Designing a nanobody against a bacterial DUF433 domain-containing protein

The target is a DUF433 domain-containing protein with this sequence: MTPSLNGQALIIRNERGLTISGTRITLYDVMDYMSAQYPPKFIQELFELTEEQIKAALAYIETNRDTVEAEYQIVLKEAEELRRHYEEKNRDLIARLAAQPPKPGQEAVRAKLQAAKAKFESRS

The starting nanobody, numbered sequentially along the chain, is: QLQLVESGGGLVQAGGSMRLSCAASGTIRKMIVGWHRQAPGKQRELVAKILLDYPQYDDSVKGRFTISRDNTKNTVYLQMNSLKVEDTAVYYCAAGEGPRAPIEYWGQGTQVTVSS

In silico complex, binder last:
């Protein structure tokens, strides 16, 4: 936590975890994009952060690396569990869609290709 | 609810070029939009993604493929050059809110077949 004047404690802890004060953006959100190799300037633009806010977030992460990384791994694990839940829920839907007949457009395109091939072969 | 529709696939000879389009029914400005592909018998894999104007590519396509976007048309493109037989797959457009979030939106896919 950076000491500040006039409410410039830019990184706070709330029910969402380590959060950029005055926003819903967590340090874990910032780390998502750092890990995906997006530069800080793009992260700043994406979240509409001030230069002071993104600098404070990056400084906090580096100064408190072990703690923030441990919390981030928990967040990643929870997100992975959520993704697996959605994949499970969608498994029957995917199977049902795969069993449906091809759309008319897909059959028409295939038929056109086959017809054109046959036409060229008969002429040669 | 956002819908994604791919187009531009088809048959092409090795060494050729092809451009895929992904038209979105709404704004995708702050979304991660990616192209994934699935060859027969293989798992679906990320090929390229773009957030704002920042693209990222799988190593197997770097220098050959270019992802771009036109926010006025809510459309993302994949320009594929120097195509190889190994690029043969169904190509899917996908969109999500961030790296941790599930990919919420998928297109139906477009077949790309590269013949030798």
């Amino acid at each position: 936590m950076t000491p500040s004047l006039n409410g410039q404690a830019l990184i706070i802890r709330n029910e969402r975890g380590l959060t950029i004060s005055g926003t819903r953006i967590t340090l874990y959100d910032v780390m998502d994009y750092m890990s995906a190799q997006y530069p800080p300037k793009f992260i700043q633009e994406l979240f509409e952060l001030t230069e002071e806010q993104i600098k404070a977030a990056l400084a906090y992460i580096e100064t408190n690396r072990d703690t923030v990384e441990a919390e981030y791994q928990i967040v990643l694990k929870e997100a992975e569990e959520l993704r697996r839940h959605y994949e499970e829920k969608n498994r029957d839907l995917i199977a049902r869609l795969a069993a449906q007949p091809p759309k008319p457009g897909q059959e028409a395109v295939r038929a056109k290709l086959q017809a054109a091939k046959a036409k060229f072969e008969s002429r040669s | 609810q956002l819908q994604l529709v791919e187009s531009g696939g088809g048959l092409v000879q090795a060494g050729g070029s092809m451009r895929l389009s992904c038209a979105a029914s709404g704004t995708i400005r702050k979304m991660i939009v990616g192209w994934h592909r699935q060859a027969p018998g293989k798992q679906r894999e990320l090929v390229a993604k773009i957030l704002l104007d920042y693209p990222q590519y799988d190593d197997s396509v770097k220098g050959r493929f270019t992802i771009s976007r036109d926010n006025t048309k809510n459309t993302v493109y994949l320009q594929m050059n120097s195509l190889k037989v190994e690029d043969t797959a169904v190509y899917y457009c996908a969109a999500g809110e961030g790296p941790r979030a599930p990919i919420e939106y998928w297109g139906q896919g477009t077949q790309v077949t590269v013949s030798s």

The structures and binding effects described here may be plausible, but all are computed and none is measured.

1. The first variant carries K30Y in CDR1 and scores below the starting design. The binder's Lys30 rests against the target's Leu46 and forms a salt bridge with its Glu48. With tyrosine there, the nanobody cannot be placed reliably on the target, so the new contacts are unknown. A likely explanation is that a bulky, neutral ring cannot replace a flexible, positively charged side chain beside a carboxylate. Lys30 stays.

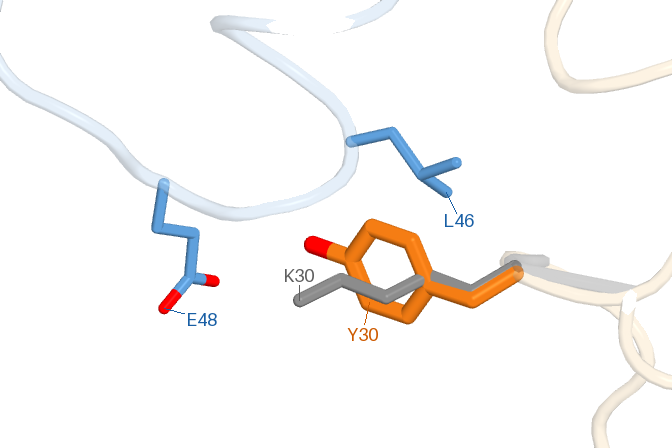
K30Y is laid onto the earlier pose, with the old side chain in gray, the new one in orange and the target's Leu46 and Glu48 in blue. In every panel, a dashed line is a polar contact in that particular model; a bond that most other predictions lack is treated as absent in the text.

2. G98A, in CDR3, is predicted to be harmless but no real help. The binder's Gly98 only grazes the target's Tyr33, and alanine does the same. The pose shifts, so that binder Pro102 gains contact with target Leu82 while binder Lys30 loses its contact with target Leu46. The added methyl group seems to find little to do, and the changes elsewhere may cancel out. The swap is not kept.

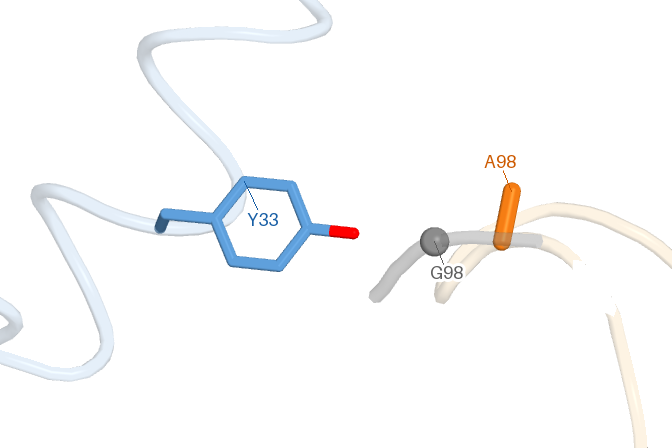
G98A is shown beside the target's Tyr33.

3. Making R100E and A101D together in CDR3 is expected to hurt. The binder's Arg100 forms salt bridges with the target's Asp29 and Asp32 and lies against its Val75, Leu76 and Ala79, while its backbone hydrogen-bonds to target Arg83. Binder Ala101 just brushes that same Arg83. The variant has no dependable pose. Putting acidic residues where an arginine faced aspartates probably turns attraction into repulsion, though the cost cannot be divided between the swaps. Both are dropped.

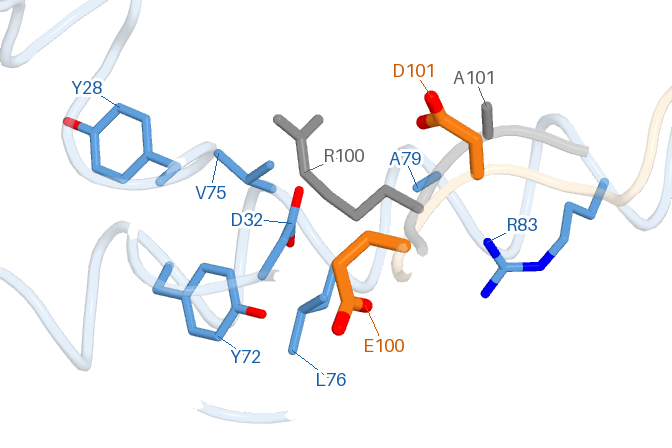
R100E and A101D are overlaid on the earlier pose among the target's Tyr28, Asp32, Tyr72, Val75, Leu76, Ala79 and Arg83.

4. Combining K30H in CDR1 with R100G in CDR3 is expected to reduce affinity sharply. Again the modelling settles on no trustworthy arrangement. Histidine is shorter than lysine and mostly uncharged at neutral pH, so it should be a poor partner for the target's Glu48. Glycine has no side chain to reach the target's Asp29 and Asp32 or cover the nonpolar surface beside them. Either loss could contribute, and the starting sequence remains the best design so far.

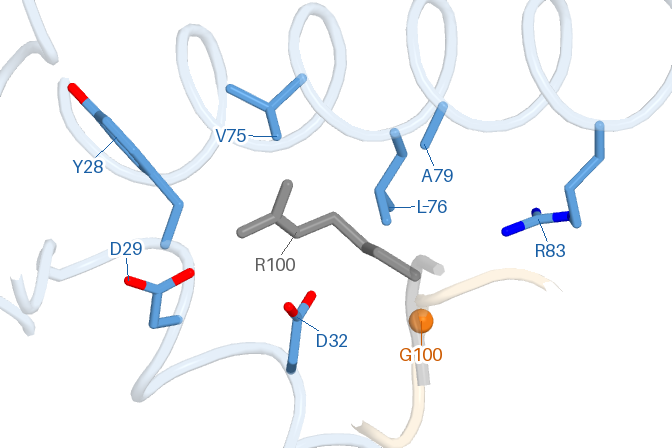
R100G is placed on the earlier pose with the target's Tyr28, Asp29, Asp32, Val75, Leu76, Ala79 and Arg83.

5. With L51I and Q56F, both in CDR2, the variant scores about level with the start. The binder's Leu51 sits against the target's Tyr33, Tyr38 and Leu46, and in a shifted pose isoleucine trades Tyr38 for Phe42. Binder Gln56 hydrogen-bonds to the backbone of target Ala36, whereas phenylalanine, whose ring cannot make that bond, leans on Tyr38. This looks like an even exchange of contacts, although opposing effects of the two swaps could give the same result. Neither is adopted here.

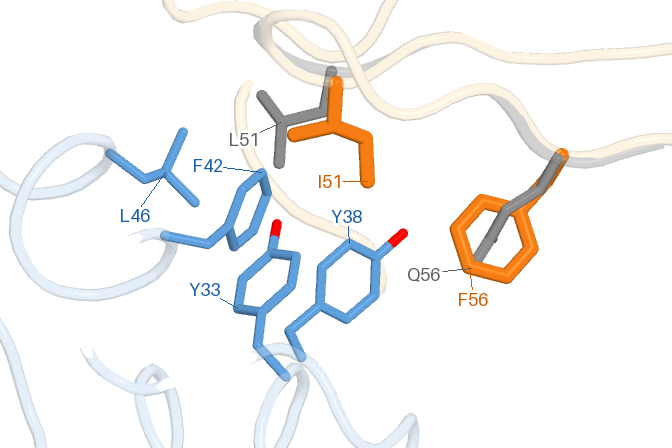
L51I and Q56F are shown with the old binder laid onto the new pose, near the target's Tyr33, Tyr38, Phe42 and Leu46.

6. The pairing of D53K in CDR2 and P99Y in CDR3 is predicted to be harmful. The binder's Asp53 has only a glancing contact with target Phe42, and lysine finds no lasting partner. Tyrosine at binder position 99 keeps proline's contacts with the target's Asp32 and Tyr33 and adds Ala36. Elsewhere, binder Arg29 gains a salt bridge with target Glu48, but binder Lys30 and Leu51 lose their contacts with target Leu46 and Tyr38, respectively. Those losses, or the loss of proline's stiffening of the loop, may outweigh the gains. Both swaps are discarded.

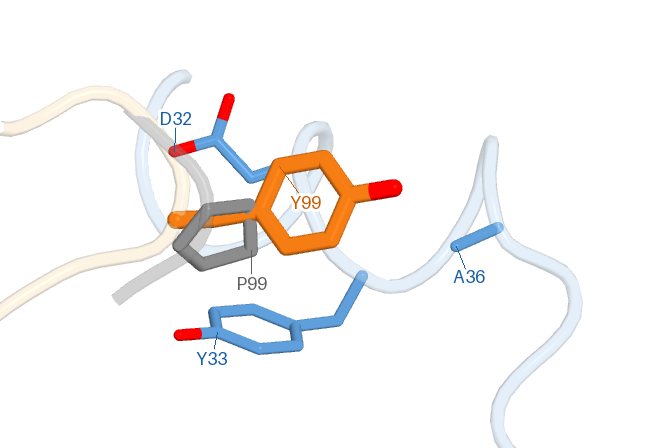
P99Y appears next to the target's Asp32, Tyr33 and Ala36.

7. A variant with R29N in CDR1 and L52F in CDR2 scores below the starting design. The binder's Arg29 only just reaches target Glu48, while its Leu52 nestles against the target's Phe42, Glu45 and Leu46. No reliable pose emerges for the variant. A rigid phenyl ring may fit badly in a spot that suits leucine, and removing a positive charge near the target's glutamates may also matter. Arg29 and Leu52 stay.

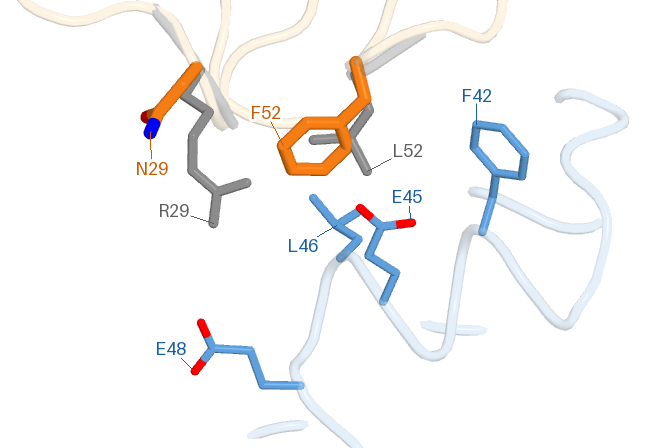
L52F and R29N are superimposed on the earlier pose beside the target's Phe42, Glu45, Leu46 and Glu48.

8. L51I in CDR2 together with G98S in CDR3 is expected to enhance affinity. Isoleucine keeps leucine's contacts with the target's Tyr33 and Tyr38 and exchanges Leu46 for Phe42, which places it among aromatic rings. Serine, like glycine, merely skims Tyr33, and binder Lys30 slips off target Leu46. The branched shape of isoleucine may suit the aromatic patch, or serine may restrain CDR3. Since L51I brings no net gain alongside Q56F in variant 5, it cannot simply take the credit. Both swaps are carried forward as the best design so far.

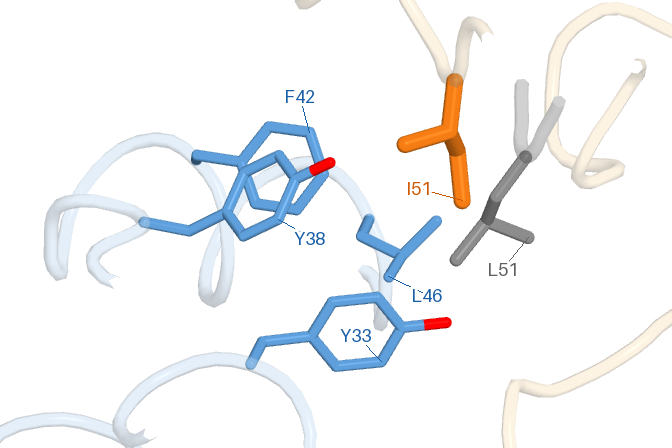
L51I is shown among the target's Tyr33, Tyr38, Phe42 and Leu46.

9. Adding S98R and E104D, both in CDR3, is expected to reduce affinity. Where the binder's Ser98 lightly touches target Tyr33, arginine makes a salt bridge with target Asp29 but also comes close to the positive charge of target Arg16. Neither acid at binder position 104 has a persistent target contact, and the pose shifts. Repulsion may outweigh the new salt bridge, a reminder to look at all the neighbours of an added charge, although S98R is not tested alone. The design from variant 8 stands.

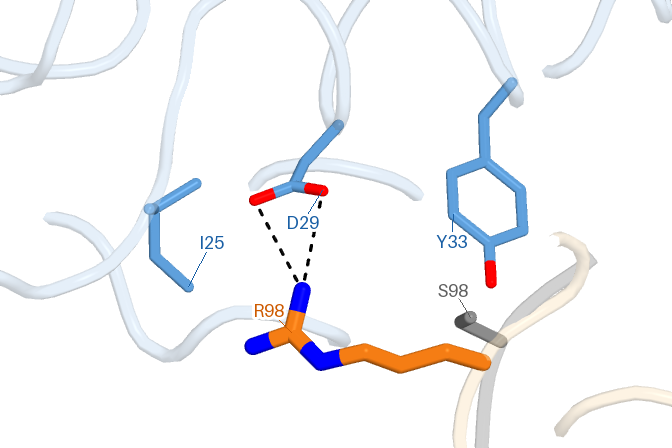
S98R is drawn with the target's Ile25, Asp29 and Tyr33.

10. The single CDR1 swap R29K is predicted to be neutral. In the best design so far, the binder's Arg29 forms a salt bridge with the target's Glu45. Lysine keeps the charge, but in the shifted pose it holds no consistent contact. That bridge therefore seems to contribute little, as is common for ion pairs that compete with water. Arg29 is retained.

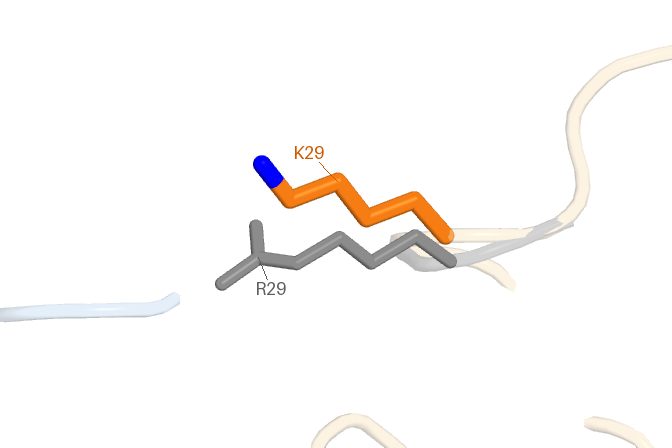
R29K is shown with the old binder laid onto the new pose and no target residue near enough to draw.

11. On its own, R100G in CDR3 scores far below the best design so far. The swap removes the side chain that pairs with the target's Asp29 and Asp32 and covers its Val75, Leu76 and Ala79, and the variant has no credible pose. Unlike variant 4, this one isolates the position. Arginine probably suits the site because it offers both a charged tip for the acids and a hydrocarbon stem for the nonpolar residues. Glycine offers neither and may loosen the loop as well, so Arg100 stays.

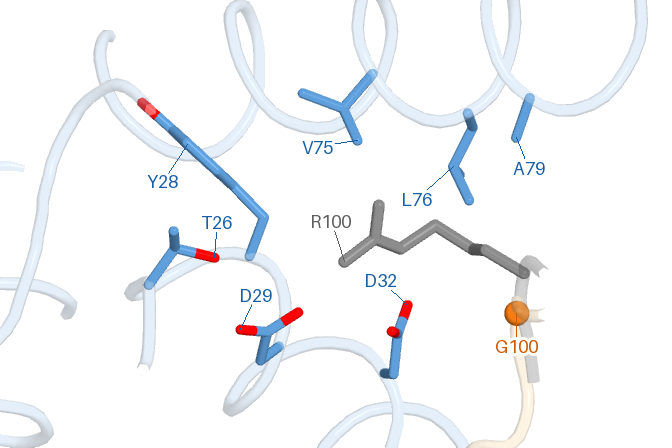
R100G is laid onto the earlier pose amid the target's Thr26, Tyr28, Asp29, Asp32, Val75, Leu76 and Ala79.

12. I103W and E104Q, near the end of CDR3, are together expected to hurt. Neither binder position holds a stable contact with the target before or after. The pose moves, and binder Lys30 now rests on target Leu46 in place of Glu48. These contacts do not explain the result, and the variant is set aside.

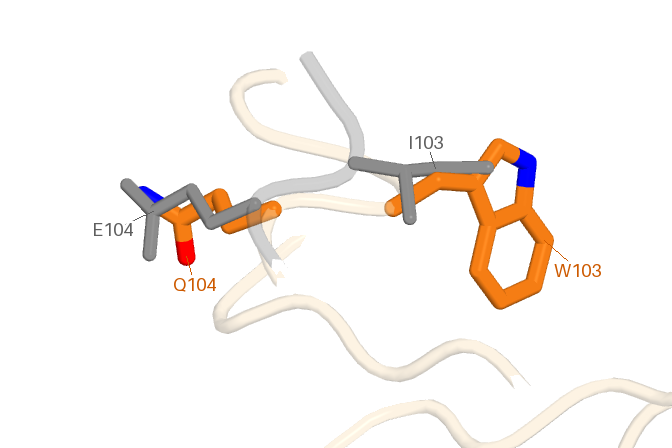
I103W and E104Q are shown with the old binder laid onto the new pose and no target residue within drawing range.

13. In CDR2, I51V plus Q56F is predicted to be harmless, with no gain either. Valine, a carbon smaller than isoleucine, keeps the target's Tyr38 and Phe42 but loses Tyr33. In the best design so far, binder Gln56 lies against Tyr38, and phenylalanine does likewise. The pose shifts and binder Lys30 regains target Leu46, which may offset the lost contact. Ile51 and Gln56 remain in place.

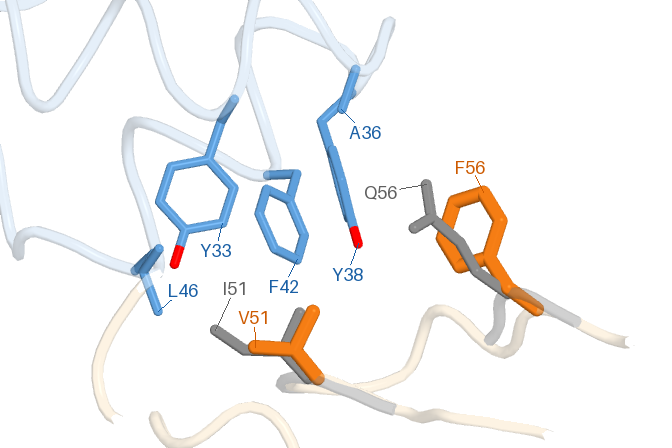
I51V and Q56F appear with the target's Tyr33, Ala36, Tyr38, Phe42 and Leu46.

14. The variant carrying Q56R in CDR2 and E104D in CDR3 scores above the best design so far. Arginine keeps glutamine's contact with the target's Tyr38 and adds a hydrogen bond to the backbone of its Ala36. Binder Asp104, like the glutamate it replaces, has no regular partner, and a shift in pose returns binder Lys30 to target Leu46. Arginine's length plausibly lets it lie along the ring and reach the backbone at once, though an indirect effect of E104D cannot be excluded. Both swaps are kept.

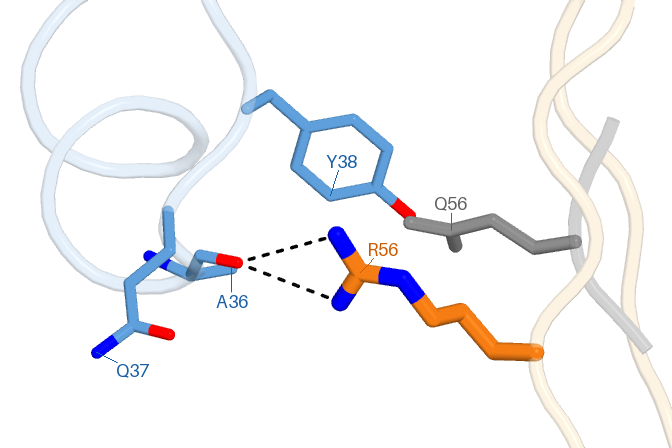
Q56R is shown beside the target's Ala36, Gln37 and Tyr38.

15. G96I, at the start of CDR3, is expected to help. The binder's Gly96 makes no sustained contact, and isoleucine only brushes the target's Arg83. More happens further along the loop, where binder Pro102 exchanges target Arg83 for Leu82 and binder Ile103 comes to rest on target Tyr86. The benefit therefore looks mostly indirect: a bulky, branched residue replacing a flexible glycine may support a loop shape that presents nonpolar side chains to the target's helix. The swap joins the best design so far.

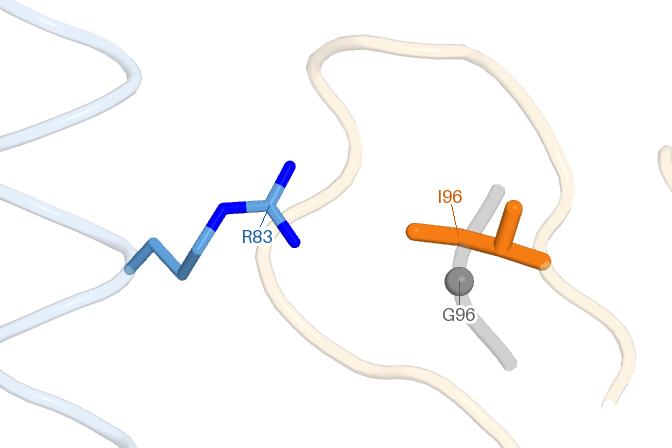
G96I is drawn near the target's Arg83.

16. Making I51V and R56F in CDR2 is predicted to be harmful. Valine again keeps the target's Tyr38 and Phe42 and loses Tyr33. Phenylalanine stays against Tyr38 but gives up arginine's hydrogen bond to the backbone of target Ala36. The same pair of residues is tolerated in variant 13, where the glutamine being replaced lacks that bond. This suggests that losing Arg56 is the main cost, although the two backgrounds also differ elsewhere. Neither swap is kept.

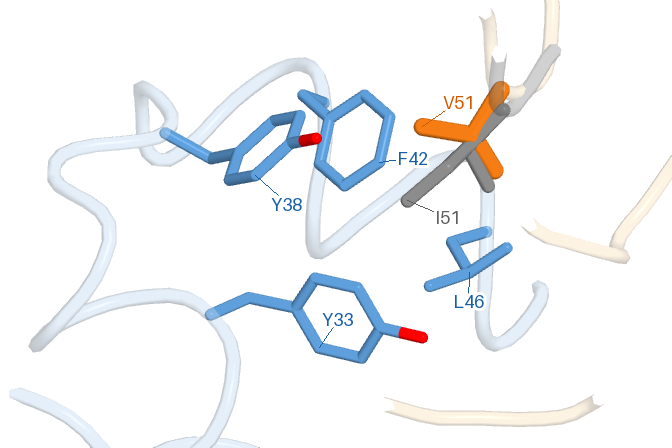
I51V is shown with the target's Tyr33, Tyr38, Phe42 and Leu46.

The best design overall is variant 15, which carries L51I, Q56R, G96I, G98S and E104D. It scores far above the start, and its interface is predicted with confidence. Its sequence is: QLQLVESGGGLVQAGGSMRLSCAASGTIRKMIVGWHRQAPGKQRELVAKIILDYPRYDDSVKGRFTISRDNTKNTVYLQMNSLKVEDTAVYYCAAIESPRAPIDYWGQGTQVTVSS

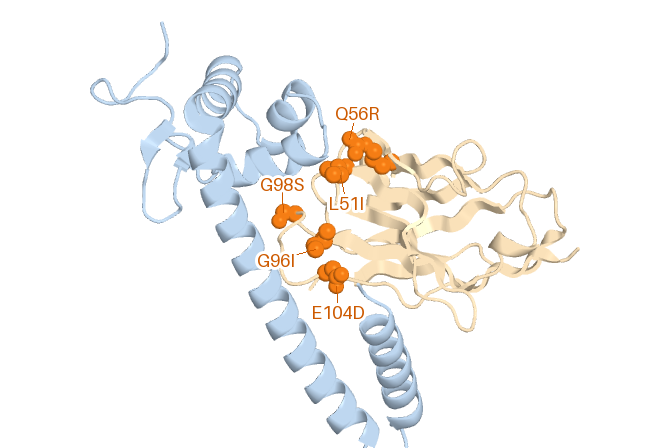
The whole final complex has the target in pale blue, the binder in pale orange and the side chains that differ from the start as orange spheres.

So what does this target want from a binder? Most clearly, the predictions favor arginine at binder position 100, where it can engage the target's Asp29 and Asp32 along with Val75, Leu76 and Ala79. They also favor lysine at binder position 30, opposite target Glu48. The salt bridge from binder Arg29 to target Glu45 appears more dispensable.

In CDR2, the predictions favor medium-sized aliphatic residues, Ile51 and Leu52, against the patch formed by the target's Tyr33, Tyr38, Phe42 and Leu46. Binder Tyr54, which is never varied, covers the target's Tyr38, Pro39 and Phe42. At binder position 56, the preference is for a long hydrogen-bond donor, arginine, that reaches the backbone of target Ala36.

In CDR3, the favored design keeps Pro99 against the target's Asp32 and Tyr33 and a small residue at position 98, with Ile96 apparently helping Pro102 and Ile103 meet the target's Leu82 and Tyr86. In the final model, binder Asp104 also pairs with target Arg123. The binder's framework residues Arg44 and Trp106 engage the target's Lys119, Ser122 and Arg123 between them, though their importance is untested.

The predictions argue against glycine or an acid at binder position 100, and against giving up the charge of Lys30. More tentatively, because these swaps come in pairs, they disfavor large aromatics at binder positions 52, 99 and 103, and an arginine at position 98 that approaches the target's Arg16.